# Mutating a helical minibinder against UreE

The target is UreE, a bacterial urease accessory protein involved in nickel delivery.

Target sequence: MVIFDHRLETVPDATTWDLPLTAEERGRTRYRFDKPGFPSLFIQLPRGSFLRPGDCLGSPTGETITILAADEPLLHLTSGDRLILLKAAYHLGNRHVPLEVNLDYLRLAPDPVLADMLRGLGVRVAEITAPFFPERGAFHSH

Its site combines strand residues, including I3, D5, H6, R30, R32, F42 and Q44, with loop residues such as M1, R47, P60 and T61.

Starting binder, 67 residues: DEEEYKEILEPYQEIVDYLKENPNPEAAKGFLERLEEFVEEYKEEFKEFGLYEEALEIVKKARELLQ

Predicted complex (target, then binder):
């Protein structure tokens, strides 16, 4: 059993393990997981900690871990009309939906009701499996 | 939940036992500082679940690594 209880200030060339976490899991201050090929791993960081892909953590026993973004189910939103995507981002933001924002596409967690609404707005909606990088909300910074 | 907090203390005890058998003063100092911060941060939860004395005993053992 290994506890990762601190961040590494200097990024090492390689770590003992790479740990894929979903966007939701990267927001947890305390997390236990048991995966094939790993000992039981604990992440134990101060309250309000947030993990970004590429963050490296250390253990008092010498092990190190790199946080990665896991593949997860997502809706991938596109349109030939960028104004439609801008409007979609506004409506999703107004509903406080975690949203990955890029110039040519948006992504969010699967939701059949939102998918239908987005199609009604003229958005092309595809189901994909990919890493998820939602925008941090302005209110989360407070 | 109580069981979740109890499960967290066991790994900390294992780290104390490891560092006792594998002396590393710099690692022990860093570990003690982080353990003290963790126990203080979750003090009320540990008290609520009757685990605070157990947590303090682990801190005491970790301090002994530096003496």
């Amino acid at each position: 059993m290994v506890i990762f209880d601190h961040r590494l200030e200097t990024v090492p060339d390689a770590t003992t393990w790479d740990l894929p976490l979903t966007a939701e899991e990267r927001g947890r201050t305390r997390y236990r997981f048991d995966k094939p090929g790993f000992p039981s791993l604990f992440i134990q960081l101060p309250r309000g900690s947030f993990l970004r892909p590429g963050d490296c953590l250390g253990s008092p026993t010498g092990e190190t871990i790199t946080i990665l973004a896991a593949d997860e189910p997502l809706l991938h939103l596109t349109s030939g009309d960028r104004l439609i995507l801008l409007k979609a981002a506004y409506h999703l933001g107004n509903r406080h939906v975690p949203l990955e924002v890029n110039l040519d596409y948006l992504r969010l967690a699967p939701d059949p009701v939102l998918a239908d609404m987005l199609r009604g707005l003229g958005v092309r909606v595809a189901e994909i499996t990919a890493p998820f990088f939602p925008e941090r909300g302005a209110f989360h910074s407070h | 939940d109580e069981e979740e907090y109890k499960e967290i203390l066991e790994p900390y005890q294992e780290i104390v036992d490891y560092l006792k058998e594998n002396p590393n003063p710099e690692a022990a100092k860093g570990f003690l500082e982080r353990l003290e911060e963790f126990v203080e941060e979750y003090k009320e939860e540990f008290k609520e679940f009757g685990l605070y004395e157990e947590a303090l005993e682990i801190v005491k053992k970790a301090r002994e690594l530096l003496q």

All structures and binding effects here are computed estimates, untested by experiment. Each step mutates the incumbent, the best binder so far, and is compared with it.

## Step 1: I8->L/A27->K/F49->Y

As a variant of the starting design, I8->L/A27->K/F49->Y is predicted to bind about equally well. On helix 1, L8 rests against target R30 just as isoleucine does. On helix 2, K27 adds a hydrogen bond to the target's P60 backbone, while Y49 makes no lasting contact. Binder E4 loses its salt bridge to R30, possibly offsetting the gain. The incumbent stays.

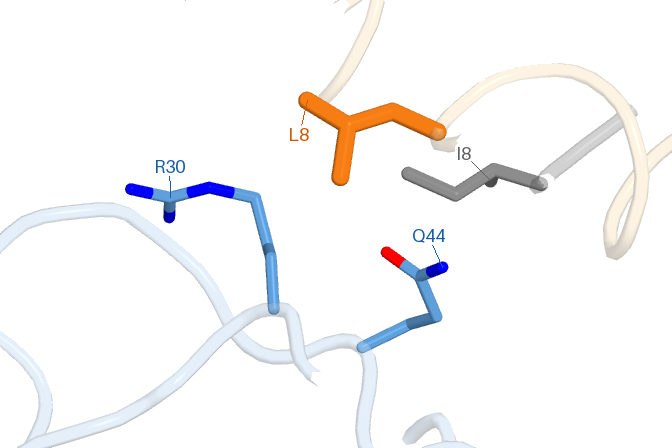
I8->L beside target R30 and Q44, with the old side chain gray, the new one orange and target residues blue. Dashes in these pictures mark polar contacts in a single prediction; the text goes by what most predictions agree on, which may be fewer bonds.

## Step 2: L19->V/F31->N

Variant L19->V/F31->N behaves as a compromised binder in the model, with no reliable placement. In the incumbent, F31 lies against target P60 and helix 1's L19 grazes it. Shrinking both, and making one polar, plausibly strips nonpolar cover from the proline.

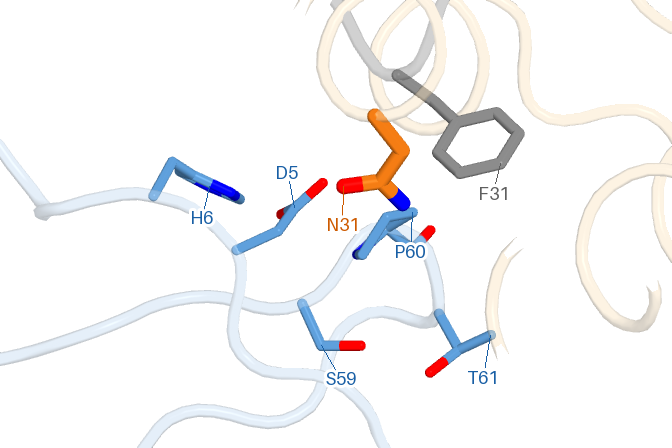
F31->N overlaid on the earlier pose, near target D5, H6 and P60.

## Step 3: P11->L/R34->L

It seems that P11->L/R34->L is unfavorable to predicted binding, and the docking becomes uncertain. P11 normally sits against target I3 and F42, while R34 forms a salt bridge with target D5 and a hydrogen bond with H6. Leucine cannot supply those polar bonds, though either mutation could be responsible.

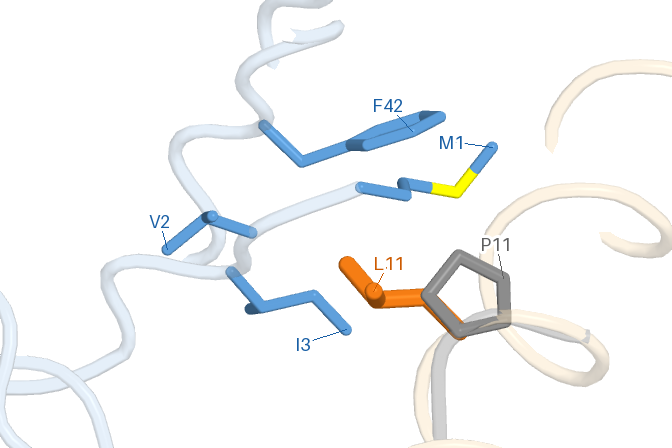
P11->L overlaid on the earlier pose, near target M1, I3 and F42.

## Step 4: P11->Q/L19->I

Introduced into this binder, P11->Q/L19->I is a predicted setback, again without a dependable pose. Glutamine may be a poor substitute for the compact proline on target I3 and F42, but the altered branching beside target P60 could also matter.

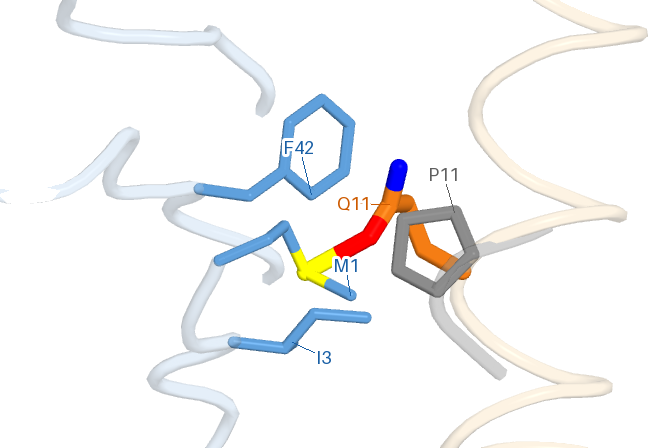
P11->Q with target M1, I3 and F42.

## Step 5: E4->Y/E7->D/F31->Y

According to the prediction, E4->Y/E7->D/F31->Y leaves the binder no better or worse at holding the target. The pose shifts. Binder Y31 hydrogen-bonds to the target's I3 backbone, Y4 trades a salt bridge for packing on target R30 and R47, and D7 reaches R30 and Q44. Meanwhile, binder I15 and Y18 leave target P60 and T61. Gains and losses apparently balance, and nothing carries forward.

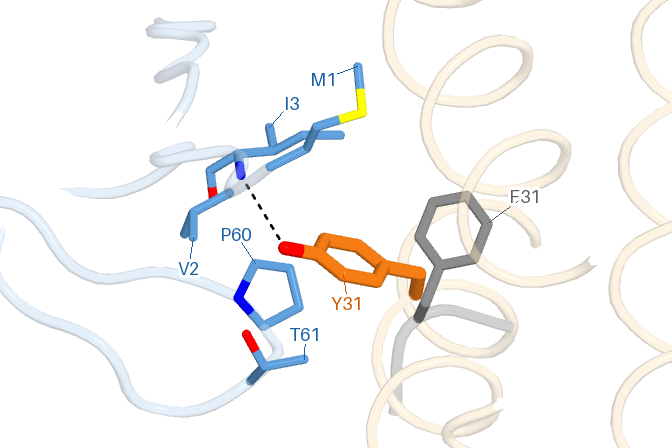
F31->Y near target I3, P60 and T61, with the old binder overlaid on the new pose.

## Step 6: P11->V/E41->R

P11->V/E41->R is a weaker predicted binder than the incumbent, and cannot be placed with confidence. Valine replaces the ring that meets target I3 and F42. E41 normally hydrogen-bonds to the target's R47 backbone, so arginine here may also face charge repulsion.

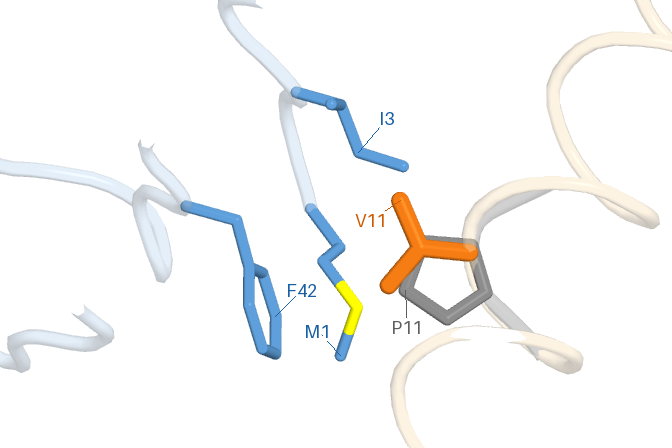
P11->V overlaid on the earlier pose, near target M1, I3 and F42.

## Step 7: I8->L/E14->Q/Y42->E

Variant I8->L/E14->Q/Y42->E behaves as an improved binder in the model. Where Y42 simply leans on target R47, E42 forms salt bridges with both R30 and R47. Binder E41 also pairs with R30 as E4 lets go, and Y5 hydrogen-bonds to R47. Q14 settles onto target M1, while L8 leaves R30 and only brushes Q44.

Charge pairing is the likeliest explanation, although no mutation is isolated. All three carry forward.

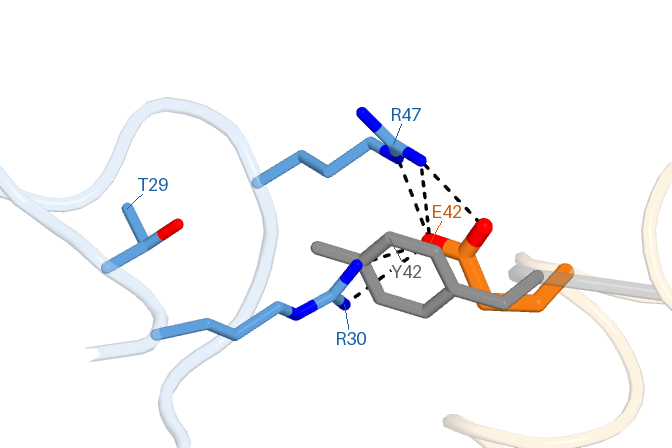
Y42->E with target T29, R30 and R47.

## Step 8: Y12->K/E41->T

Y12->K/E41->T seems inconsequential for predicted binding. K12 hydrogen-bonds to target Q44 but gives up tyrosine's packing on I3. T41 loses the glutamate's contacts with target R30 and R47, suggesting that this acid is dispensable with E42 present. The incumbent stays.

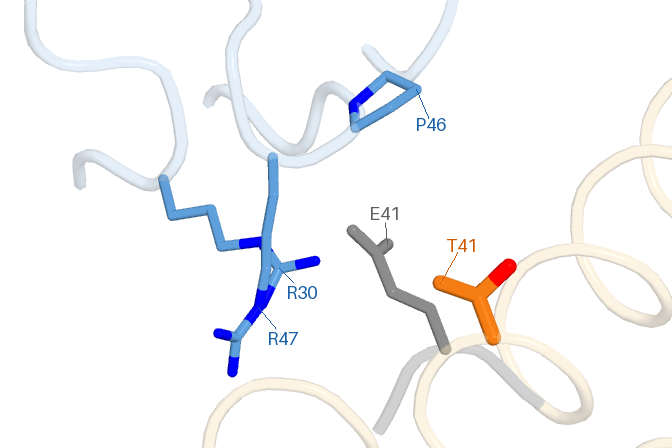
E41->T with target R30, P46 and R47.

## Step 9: Y5->E/E42->F

Introduced into the incumbent, Y5->E/E42->F is a setback for predicted binding, leaving no trustworthy pose. Phenylalanine cannot reproduce E42's salt bridges to target R30 and R47, and the tyrosine that hydrogen-bonds to R47 is gone too. The new acid at position 5 apparently does not compensate.

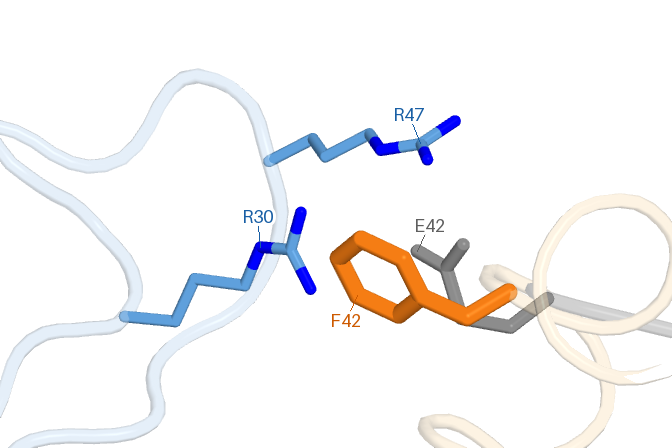
E42->F with target R30 and R47.

## Step 10: E3->Q/L19->F

According to the prediction, E3->Q/L19->F makes the binder better at holding the target. F19 packs against target P60, which leucine only skims, and aromatic rings often pair well with proline. Position 3 stays clear of the target, so F19 is the more plausible contributor, though this is unproven. Both mutations are kept.

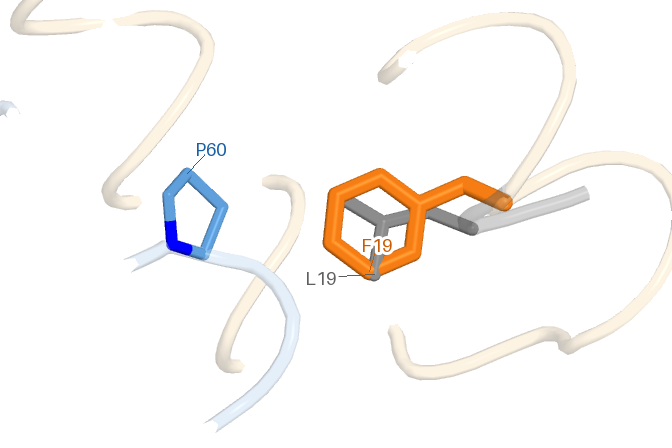
L19->F with target P60.

## Step 11: E4->I/I15->V

As a variant of the incumbent, E4->I/I15->V is a stronger predicted binder. I4 packs against target R30 and Y31, where glutamate had no stable contact left. V15 keeps target P60 but releases I3. Binder L8 now meets target F42 and Q44, and E10 reaches M1, so helix 1 may be seating more snugly. This becomes the incumbent.

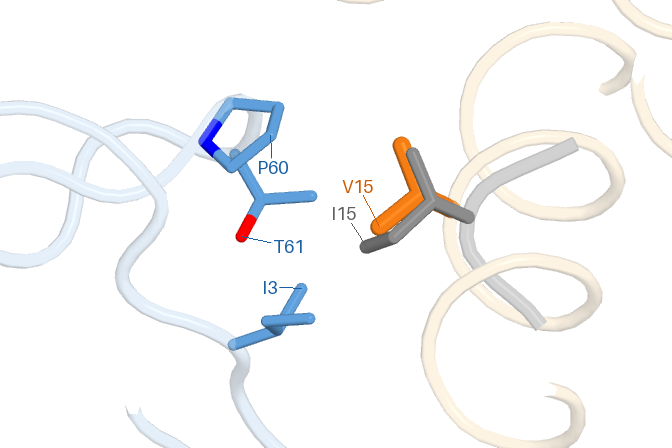
I15->V with target I3, P60 and T61.

## Step 12: Y5->F/P11->A

Variant Y5->F/P11->A is modeled as a compromised binder. Without the hydroxyl, F5 loses the hydrogen bond to target R47, and binder E45's salt bridge to that arginine also disappears. A11 retains target M1 but no longer touches I3 or F42. Either loss could explain the decline.

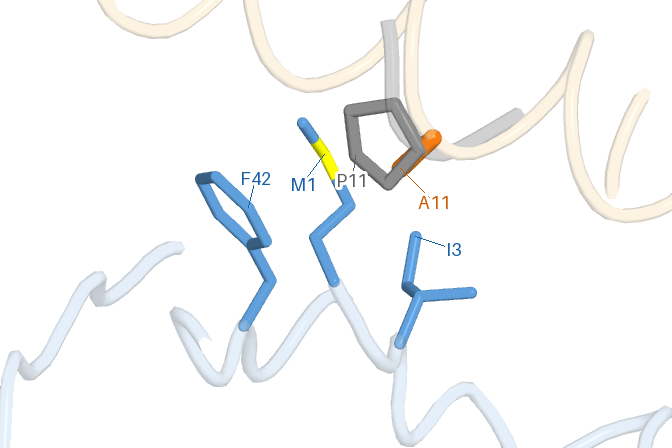
P11->A with target M1, I3 and F42.

## Step 13: P11->L/F31->Y

P11->L/F31->Y appears strongly unfavorable to predicted binding, and no convincing pose emerges. Both positions normally make nonpolar contacts, P11 with target M1, I3 and F42, and F31 with P60. Tyrosine was tolerated in step 5, which points toward L11, but that was a different background and pose.

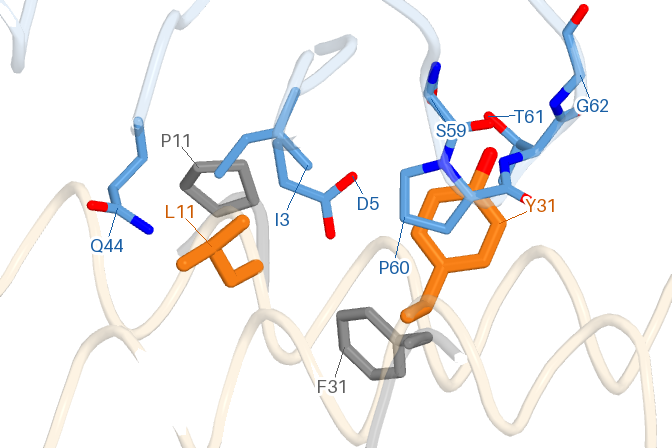
P11->L/F31->Y overlaid on the earlier pose, near target I3, D5, Q44 and P60.

## Step 14: F38->Q/E41->K

Introduced into the incumbent, F38->Q/E41->K is a major predicted setback. On helix 2, Q38 replaces aromatic packing on target R30 and Q44 with hydrogen bonds, and K41 loses hold of R30 and R47. Since threonine at 41 was tolerated, the lost ring or the added positive charge seems more suspect than the missing acid.

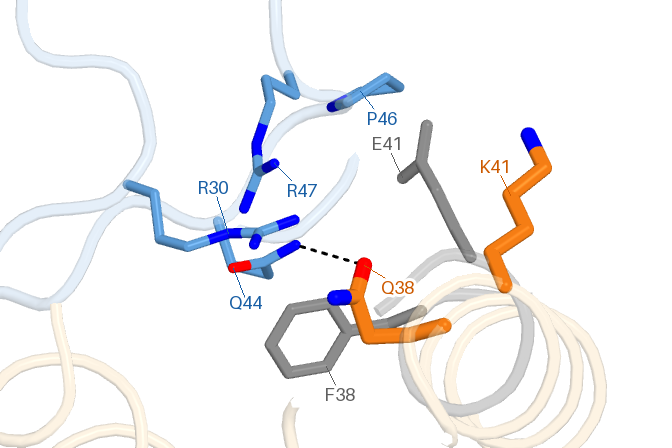
F38->Q/E41->K with target R30, Q44, P46 and R47.

## Step 15: Y12->N/Y18->E

According to the prediction, Y12->N/Y18->E makes the binder no better or worse at holding the target. N12 keeps the hydrogen bond to target Q44 while losing I3, and E18 still lies against target T61. Neither ring seems essential, and the incumbent stays.

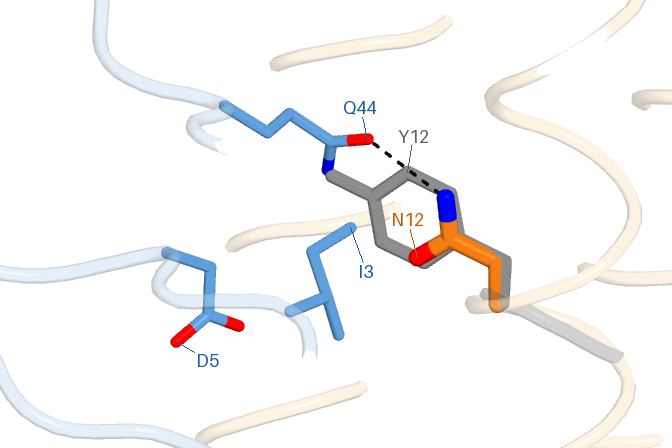
Y12->N with target I3, D5 and Q44.

## Step 16: E7->K/Q14->W/E42->L

E7->K/Q14->W/E42->L is a weaker predicted binder than the incumbent. K7 gives up a salt bridge to target R32, and L42 touches R30 but cannot pair with its charge or that of R47. W14 extends from target M1 to T61, apparently too little to make up for the lost ion pairs.

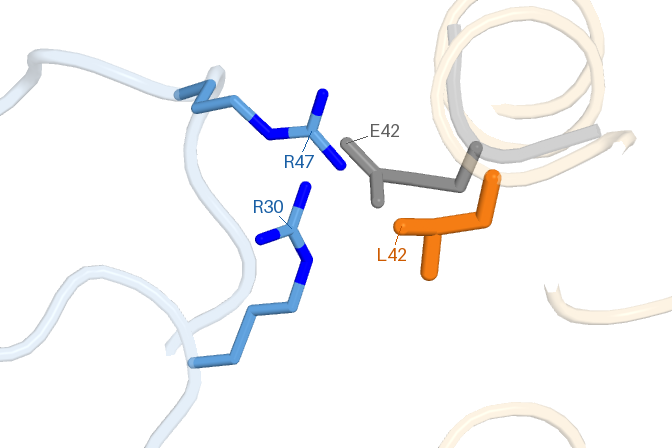
E42->L with target R30 and R47.

## Step 17: E10->M/R34->H

Variant E10->M/R34->H behaves as a severely compromised binder in the model. M10 still contacts target M1. H34, shorter and mostly neutral, touches target D5 but loses the salt bridge and the packing on H6. Binder I4 and L8 also shed contacts. Losing the arginine is the likelier cause, consistent with step 3.

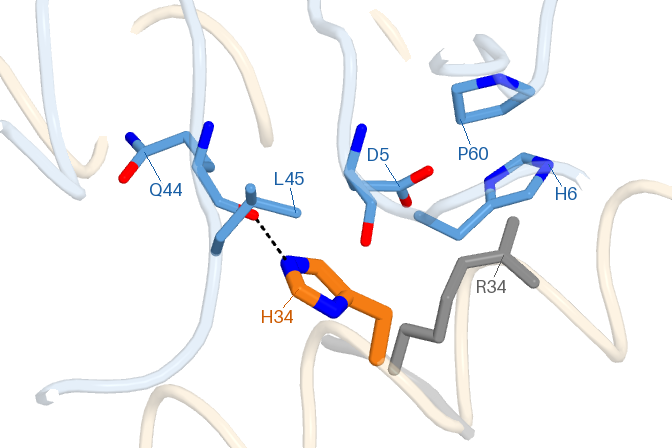
R34->H with target D5, H6 and Q44.

## The best design and what UreE wants

The overall best comes from step 11 and carries E3->Q/E4->I/I8->L/E14->Q/I15->V/L19->F/Y42->E. It is predicted to bind far better than the start, with a confidently modeled interface.

Final sequence: DEQIYKELLEPYQQVVDYFKENPNPEAAKGFLERLEEFVEEEKEEFKEFGLYEEALEIVKKARELLQ

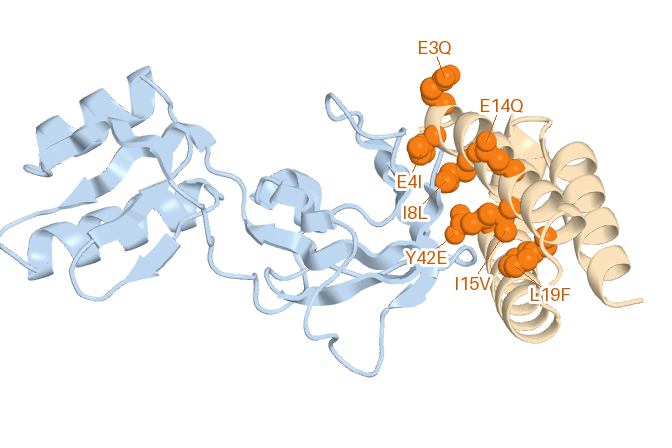
The final complex, with the target pale blue, the binder pale orange and side chains changed from the start as orange spheres.

Because mutations always came in groups, the preferences at individual positions are inferences. The predictions favor matching the target's charges: glutamate at binder position 42 for target R30 and R47, supported by binder E45 and the Y5 hydroxyl, glutamate at 7 for target R32, and arginine at 34 for target D5.

They also favor close nonpolar packing, with binder I4, L8 and F38 around target R30, and V15, F19 and F31 around target P60. Proline at 11 appears to suit target I3 and F42, as every variant replacing it fares worse.

Binder positions 12 and 18 accept polar alternatives, and 41 tolerates threonine. The predictions argue against basic residues facing the target's arginines, hydrophobic replacements for binder R34 or E42, and small polar side chains in place of F31 or F38.